# Substitutions in a minibinder against Helicobacter pylori UbiX

The target is UbiX, a flavin prenyltransferase from Helicobacter pylori. The site addressed here spans a helical region, adjoining loops and a short stretch of strand, where lysines and asparagines lie among a few nonpolar side chains.

Target sequence: MKLVLGISGASGIPLALRFLEKLPKEIEVFVVASKNAHVVALEESNINLKNAMKDLRPSGTFFNEQDIHASIASGSYGIHKMAIIPASMDMVAKIAHGFGGDLISRSASVMLKEKRPLLIAPREMPLSAIMLENLLKLSHSNAIIAPPMMTYYTQSKTLEAMQDFLVGKWFDSLGIENDLYPRWGMN

The starting minibinder, 88 residues long: GLVSAFEAFLGGDMAFGEFARQVILNSDEIPYDSEIFSDMVNRIVNYQVESNANAGDAELRRRLAERAKGVARELLPDVRREVAKANQ

Predicted structure:
Amino acid sequence: MKLVLGISGASGIPLALRFLEKLPKEIEVFVVASKNAHVVALEESNINLKNAMKDLRPSGTFFNEQDIHASIASGSYGIHKMAIIPASMDMVAKIAHGFGGDLISRSASVMLKEKRPLLIAPREMPLSAIMLENLLKLSHSNAIIAPPMMTYYTQSKTLEAMQDFLVGKWFDSLGIENDLYPRWGMN
Amino acid sequence: GLVSAFEAFLGGDMAFGEFARQVILNSDEIPYDSEIFSDMVNRIVNYQVESNANAGDAELRRRLAERAKGVARELLPDVRREVAKANQ
Repeated sequence: MKLVLGISGASGIPLALRFLEKLPKEIEVFVVASKNAHVVALEESNINLKNAMKDLRPSGTFFNEQDIHASIASGSYGIHKMAIIPASMDMVAKIAHGFGGDLISRSASVMLKEKRPLLIAPREMPLSAIMLENLLKLSHSNAIIAPPMMTYYTQSKTLEAMQDFLVGKWFDSLGIENDLYPRWGMN
Repeated sequence: GLVSAFEAFLGGDMAFGEFARQVILNSDEIPYDSEIFSDMVNRIVNYQVESNANAGDAELRRRLAERAKGVARELLPDVRREVAKANQ
């Protein structure tokens, strides 16, 4: 199975890293982080994002956002699933309107036209009417809109447990088996 | 651009924090998987990460910025060459 992880410039870079870390090892992962994602990682989390991704997933394939001719930008390459975590509202707007000037938006557009699973985790608060309209447009195009919302379902005591719940829910939405959080009625 | 950011930092016209930011923002002028890209990111950005982790130690932060200047001086010829190749 081939999965693309897009990382754009919004708060929540550690969630993308947790997703990458917990992704089943048999999944072939392709990662594209925008320039702004690298800046947010340094400024918000004091993380060298390039090094962090390579350390967490040495077997991953990594591109920059300007590699618009990369394999993952082709429908015939056969990417099965894509997630954008976090998704900036700028990235959401680009995808909602069919702009493909960068590798993340171009790969997302391929997923939409091929009718393959595309998960978008938008991170913004509050949301303007323009932002909501763009998200609705993507939902109508069968994108999965899954913002990183806090939850008390698991009675989590740590930030790590909260991150695992969010990543687990994103895996569920993508049809990826996991045991990252306790399931209601299963124990 | 990447070359002008190196020149400004080495010339004293740009603070280290801003230089690290500019290295990130202009890194697409060099192939992502090149040895120069990796060397640039690993040495320059990591010094900034260490500087941020030691915000209360002004002397250490100053030394890290000076080491970053040494690295920038070392890498500039290679960075010039790679940027020139990318523009062909």

All structures and outcomes described here are computational predictions about the interface, not measurements.

On the binder's second helix, Arg21 and Asp28 form salt bridges with target Glu43 and Lys35, respectively. Between them, Ile24 rests against target His38 and Leu42, and Leu25 against Val39. A binder loop sets Tyr32 against target Lys50, Phe62 and Asn64, while the third helix follows target Asn46, Asn48, Lys50 and Asn51. Each variant is made from, and compared with, the best design so far, called the parent sequence.

## D28Y and V49H

Together, D28Y and V49H are predicted to be strongly deleterious. Tyrosine cannot keep the salt bridge to target Lys35, and histidine puts a larger, polar ring where valine meets target Asn46. No reliable pose emerges, and either substitution could be responsible.

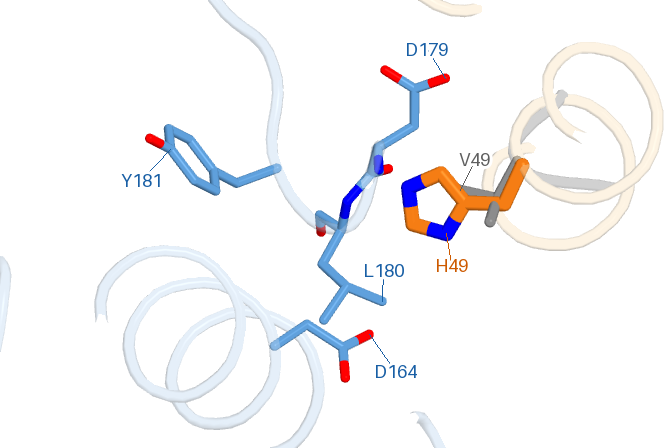
V49H, with the old binder laid onto the new pose, the old side chain gray, the new one orange, and target Asp164, Asp179, Leu180 and Tyr181 blue. These views use one predicted model apiece and draw its polar contacts as dashes; only those that persist from model to model count as bonds in the text.

## R21G and S38E

The prediction for R21G with S38E is deleterious. Glycine gives up the salt bridge to target Glu43 and may loosen the second helix. Glutamate replaces a third-helix serine that only grazes target Lys50, but the pose is too uncertain to show whether the charges pair.

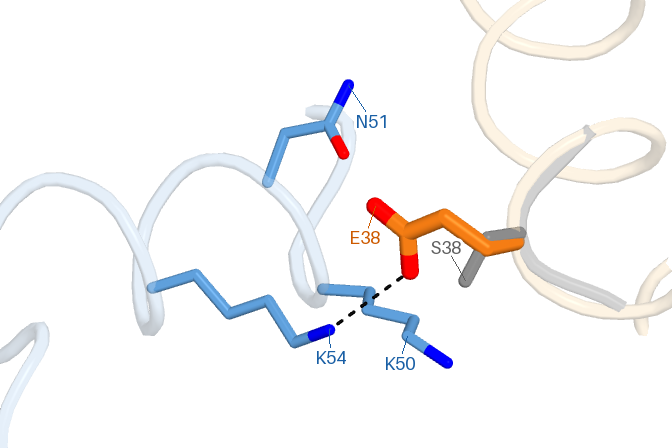
S38E with target Lys50, Asn51 and Lys54.

## I24G and L25M

Combining I24G with L25M is predicted to be highly deleterious. The original side chains cover target His38, Val39 and Leu42. Glycine removes part of that nonpolar cover and methionine makes the rest more flexible, a plausible cost, although the variant cannot be placed with confidence.

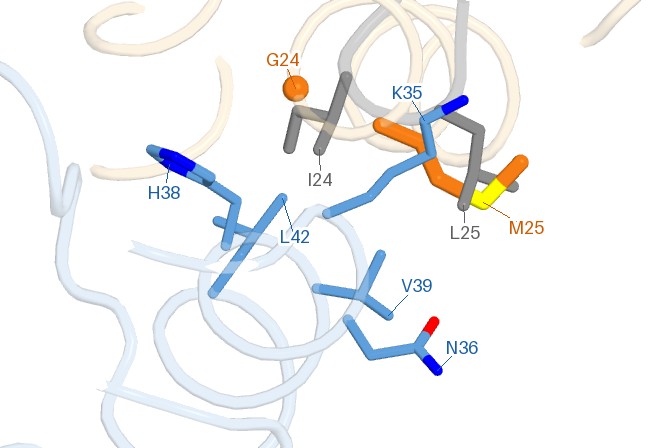
I24G and L25M with target His38, Val39 and Leu42.

## D28S and N52W

A large deleterious effect is predicted for D28S with N52W. Serine lacks the charge that attracts target Lys35, and bulky tryptophan replaces a third-helix amide that hydrogen bonds to target Asn46. The new contacts remain uncertain.

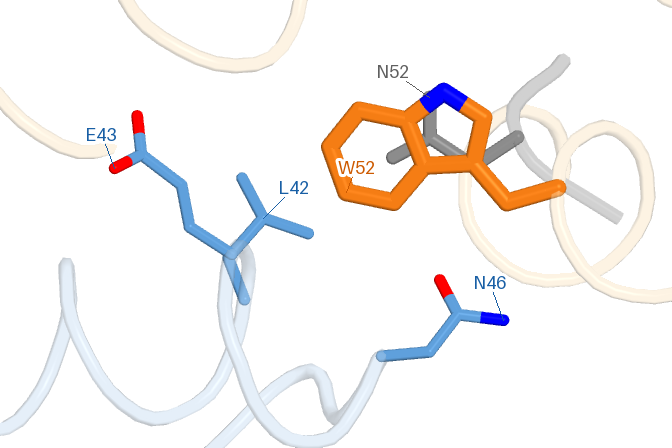
N52W with target Leu42, Glu43 and Asn46.

## I24T and V49L

The variant carrying I24T and V49L is predicted to be strongly deleterious. Threonine offers target His38 and Leu42 less nonpolar surface, while leucine changes the size and branching beside target Asn46. Without a trustworthy pose, both explanations are tentative. The starting design remains the parent sequence.

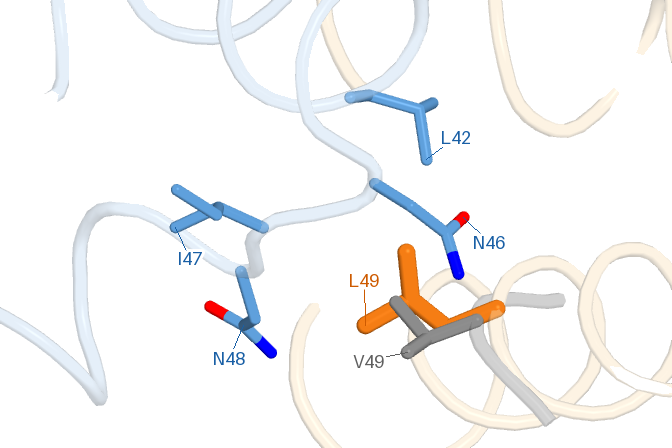
V49L with target Leu42, Asn46, Ile47 and Asn48.

## Y32F and V41S

Y32F with V41S is predicted to be beneficial, and both enter the parent sequence. In the binder loop, Phe32 keeps the ring's contacts with target Lys50, Phe62 and Asn64. On the third helix, valine's packing against target Lys50 gives way to hydrogen bonds from Ser41 to target Asn48 and Asn51, suggesting that a small hydroxyl suits these amides. Binder Ile30 also gains a backbone hydrogen bond to target Asn64. Neither substitution can be credited alone.

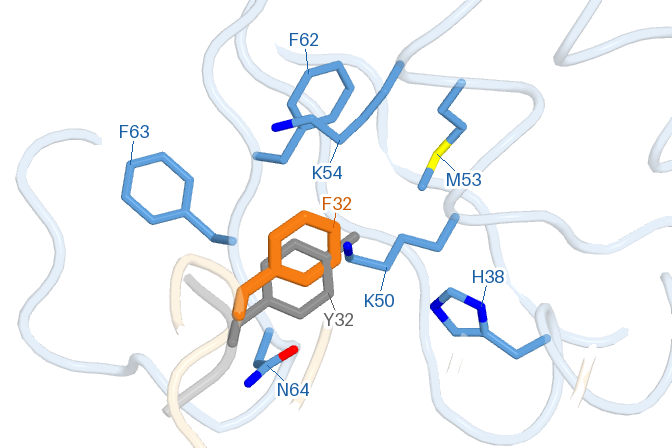
Y32F with target Lys50, Phe62 and Asn64.

## D28Y and S38L

Pairing D28Y with S38L is predicted to be deleterious. Binder Tyr28 still touches target Asn64 and Gln66 but loses the salt bridge to Lys35. Binder Leu38 merely brushes target Lys50, with which the parent's serine now forms a hydrogen bond. Binder Ser41 also loses hydrogen bonds, so diminished polar pairing is a likely cause.

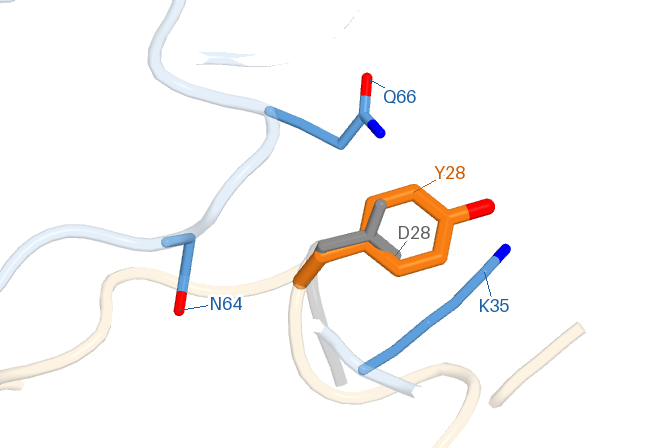
D28Y with target Lys35, Asn64 and Gln66.

## S41Y and V49N

For S41Y with V49N, the predicted effect is severely deleterious. Binder Tyr41 reaches target His38 and Lys50, abandoning serine's bonds to Asn48 and Asn51, while binder Asn49 adds a hydrogen bond to target Asn46. The binder loop loses contacts with target Lys50 and Asn64, perhaps because the large ring shifts the interface, though either substitution may carry the cost.

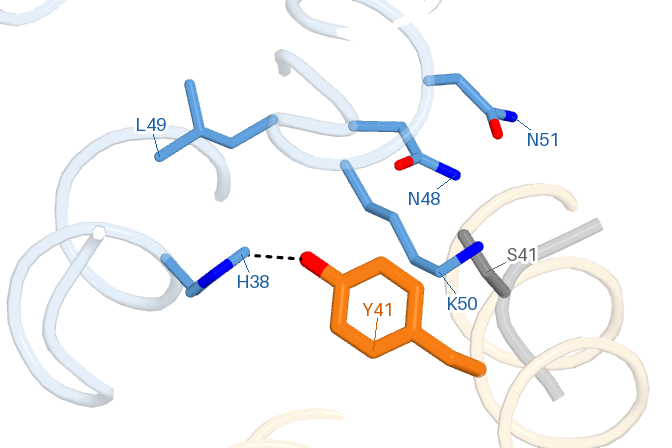
S41Y with target His38, Asn48, Lys50 and Asn51.

## S38D

On its own, S38D is predicted to be beneficial, and it joins the parent sequence. A hydrogen bond to target Lys50 becomes salt bridges to both Lys50 and Lys54, and binder Phe32 gains a backbone hydrogen bond to target Lys50. Complementary charge probably explains the gain. The earlier glutamate had the same charge, but its extra length or the accompanying R21G may have cancelled any advantage.

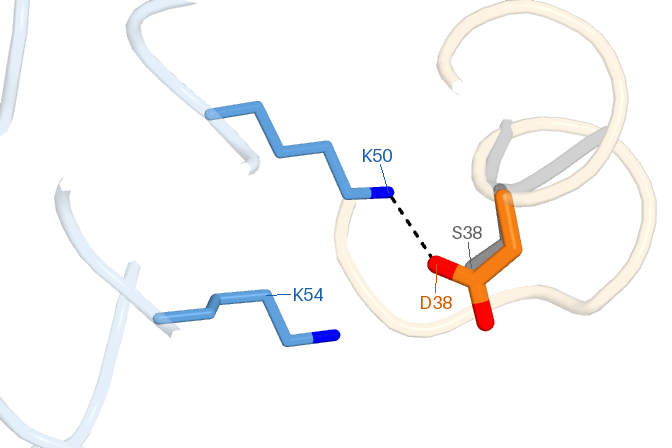
S38D with target Lys50 and Lys54.

## N42D and V45I

N42D and V45I are together predicted to be neutral, and neither is kept. Both third-helix positions retain their roles: Asp42 hydrogen bonds to target Asn51, and Ile45 lies against target Asn48. Packing gained elsewhere may offset the loss of the bridge between binder Asp38 and target Lys54.

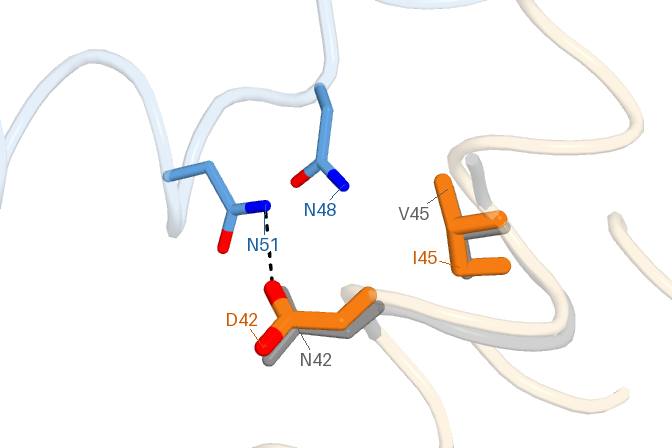
N42D and V45I with target Asn48 and Asn51.

## F32P

The single substitution F32P is predicted to be deleterious. Proline keeps contact with target Asn64 but loses Lys50 and Phe62, and the backbone bond from binder Ile30 to target Asn64 disappears. The loop seems to need a broad ring to span this patch, and proline may also distort its path.

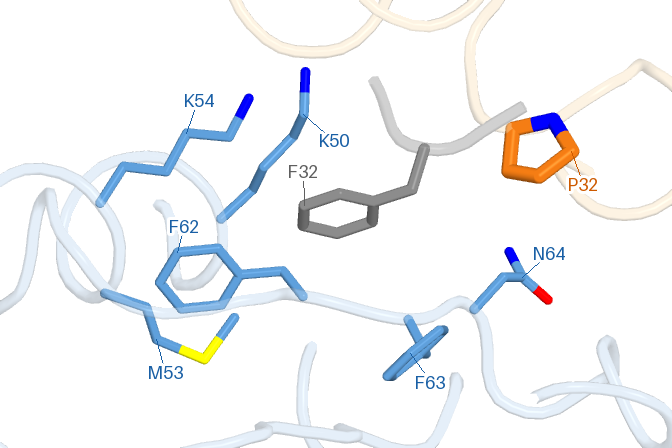
F32P with target Lys50, Phe62 and Asn64.

## D28N and I30Y

A deleterious outcome is predicted for D28N with I30Y. Binder Asn28 makes hydrogen bonds to target Asn64 and Gln66 but cannot form the salt bridge to Lys35. In the loop, Tyr30 simply preserves isoleucine's backbone bond. Because asparagine is close to aspartate in shape, the result hints that charge matters, although I30Y may contribute.

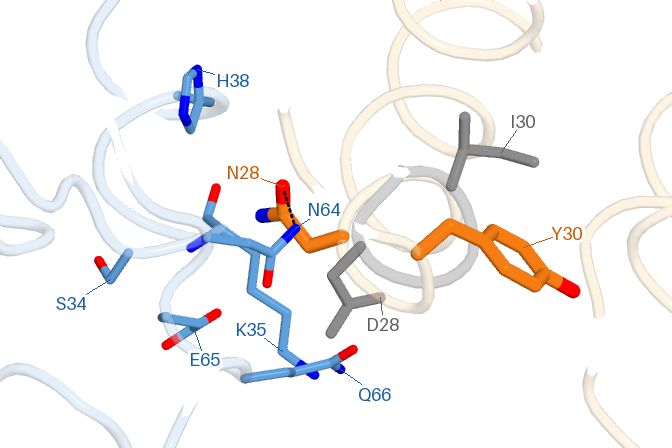
D28N and I30Y with target Lys35, Asn64 and Gln66.

## V49N

V49N alone is predicted to be strongly deleterious. Asparagine retains valine's packing and backbone hydrogen bond with target Asn46, so the local contacts do not explain the size of the effect. Farther away, binder Ile30 and Phe32 lose their backbone bonds to the target. This result also cautions against blaming S41Y for the earlier variant that included V49N.

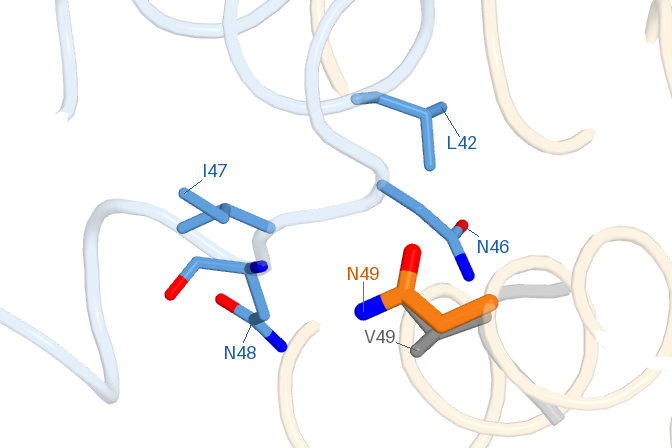
V49N with target Leu42, Asn46, Ile47 and Asn48.

## F37N and N46D

Introducing F37N with N46D is predicted to be beneficial, and both are kept. On the third helix, Asn37 hydrogen bonds to target Lys50, against which phenylalanine only packed. Binder Asp46 retains the bond to target Asn48 and adds one to Asn51. Both appear to suit this polar surface, but their separate contributions are unknown.

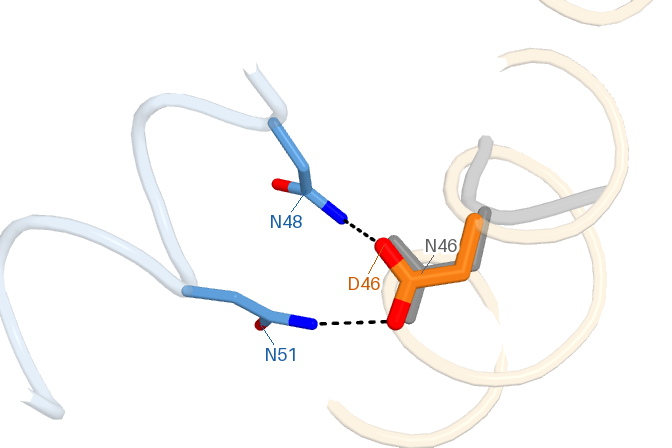
N46D with target Asn48 and Asn51.

## The resulting design

The best design overall carries Y32F, F37N, S38D, S41 in place of valine (V41S), and N46D. It is predicted to be far better than the start, and its interface is modelled with confidence.

Final sequence: GLVSAFEAFLGGDMAFGEFARQVILNSDEIPFDSEINDDMSNRIVDYQVESNANAGDAELRRRLAERAKGVARELLPDVRREVAKANQ

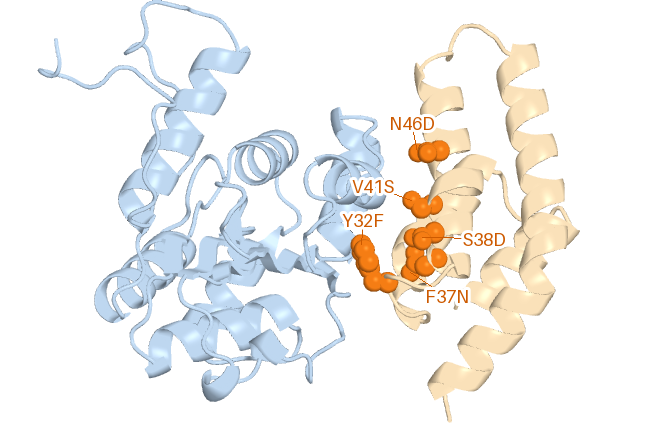
The whole final complex, with the target pale blue, the binder pale orange and the side chains that differ from the start as orange spheres.

## What this target wants from a binder

Along the third helix, the predictions favor short polar and acidic side chains. Asp38, the only substitution predicted to be beneficial in isolation, pairs with target Lys50 and Lys54. Binder Asn37 also engages that first lysine, while binder Ser41, Asn42 and Asp46 form a hydrogen-bond network with target Asn48 and Asn51.

In the loop, they favor an aromatic ring at position 32, which in the final model touches target Lys50, Met53, Lys54, Phe62 and Asn64. On the second helix, they favor keeping nonpolar Ile24 and Leu25 over target His38, Val39 and Leu42, flanked by positive Arg21 for target Glu43 and negative Asp28 for target Lys35. The evidence for this helix comes entirely from paired substitutions.

The predictions argue against proline at binder position 32, removing the charge at 28, and replacing the compact Val49 beside target Asn46, since every variant with histidine, leucine or asparagine there fares much worse. Glycine in the second helix and bulky residues at 38, 41 or 52 are also suspect, though none is tested alone. New hydrogen bonds appear most useful when the existing salt bridges and loop contacts stay intact.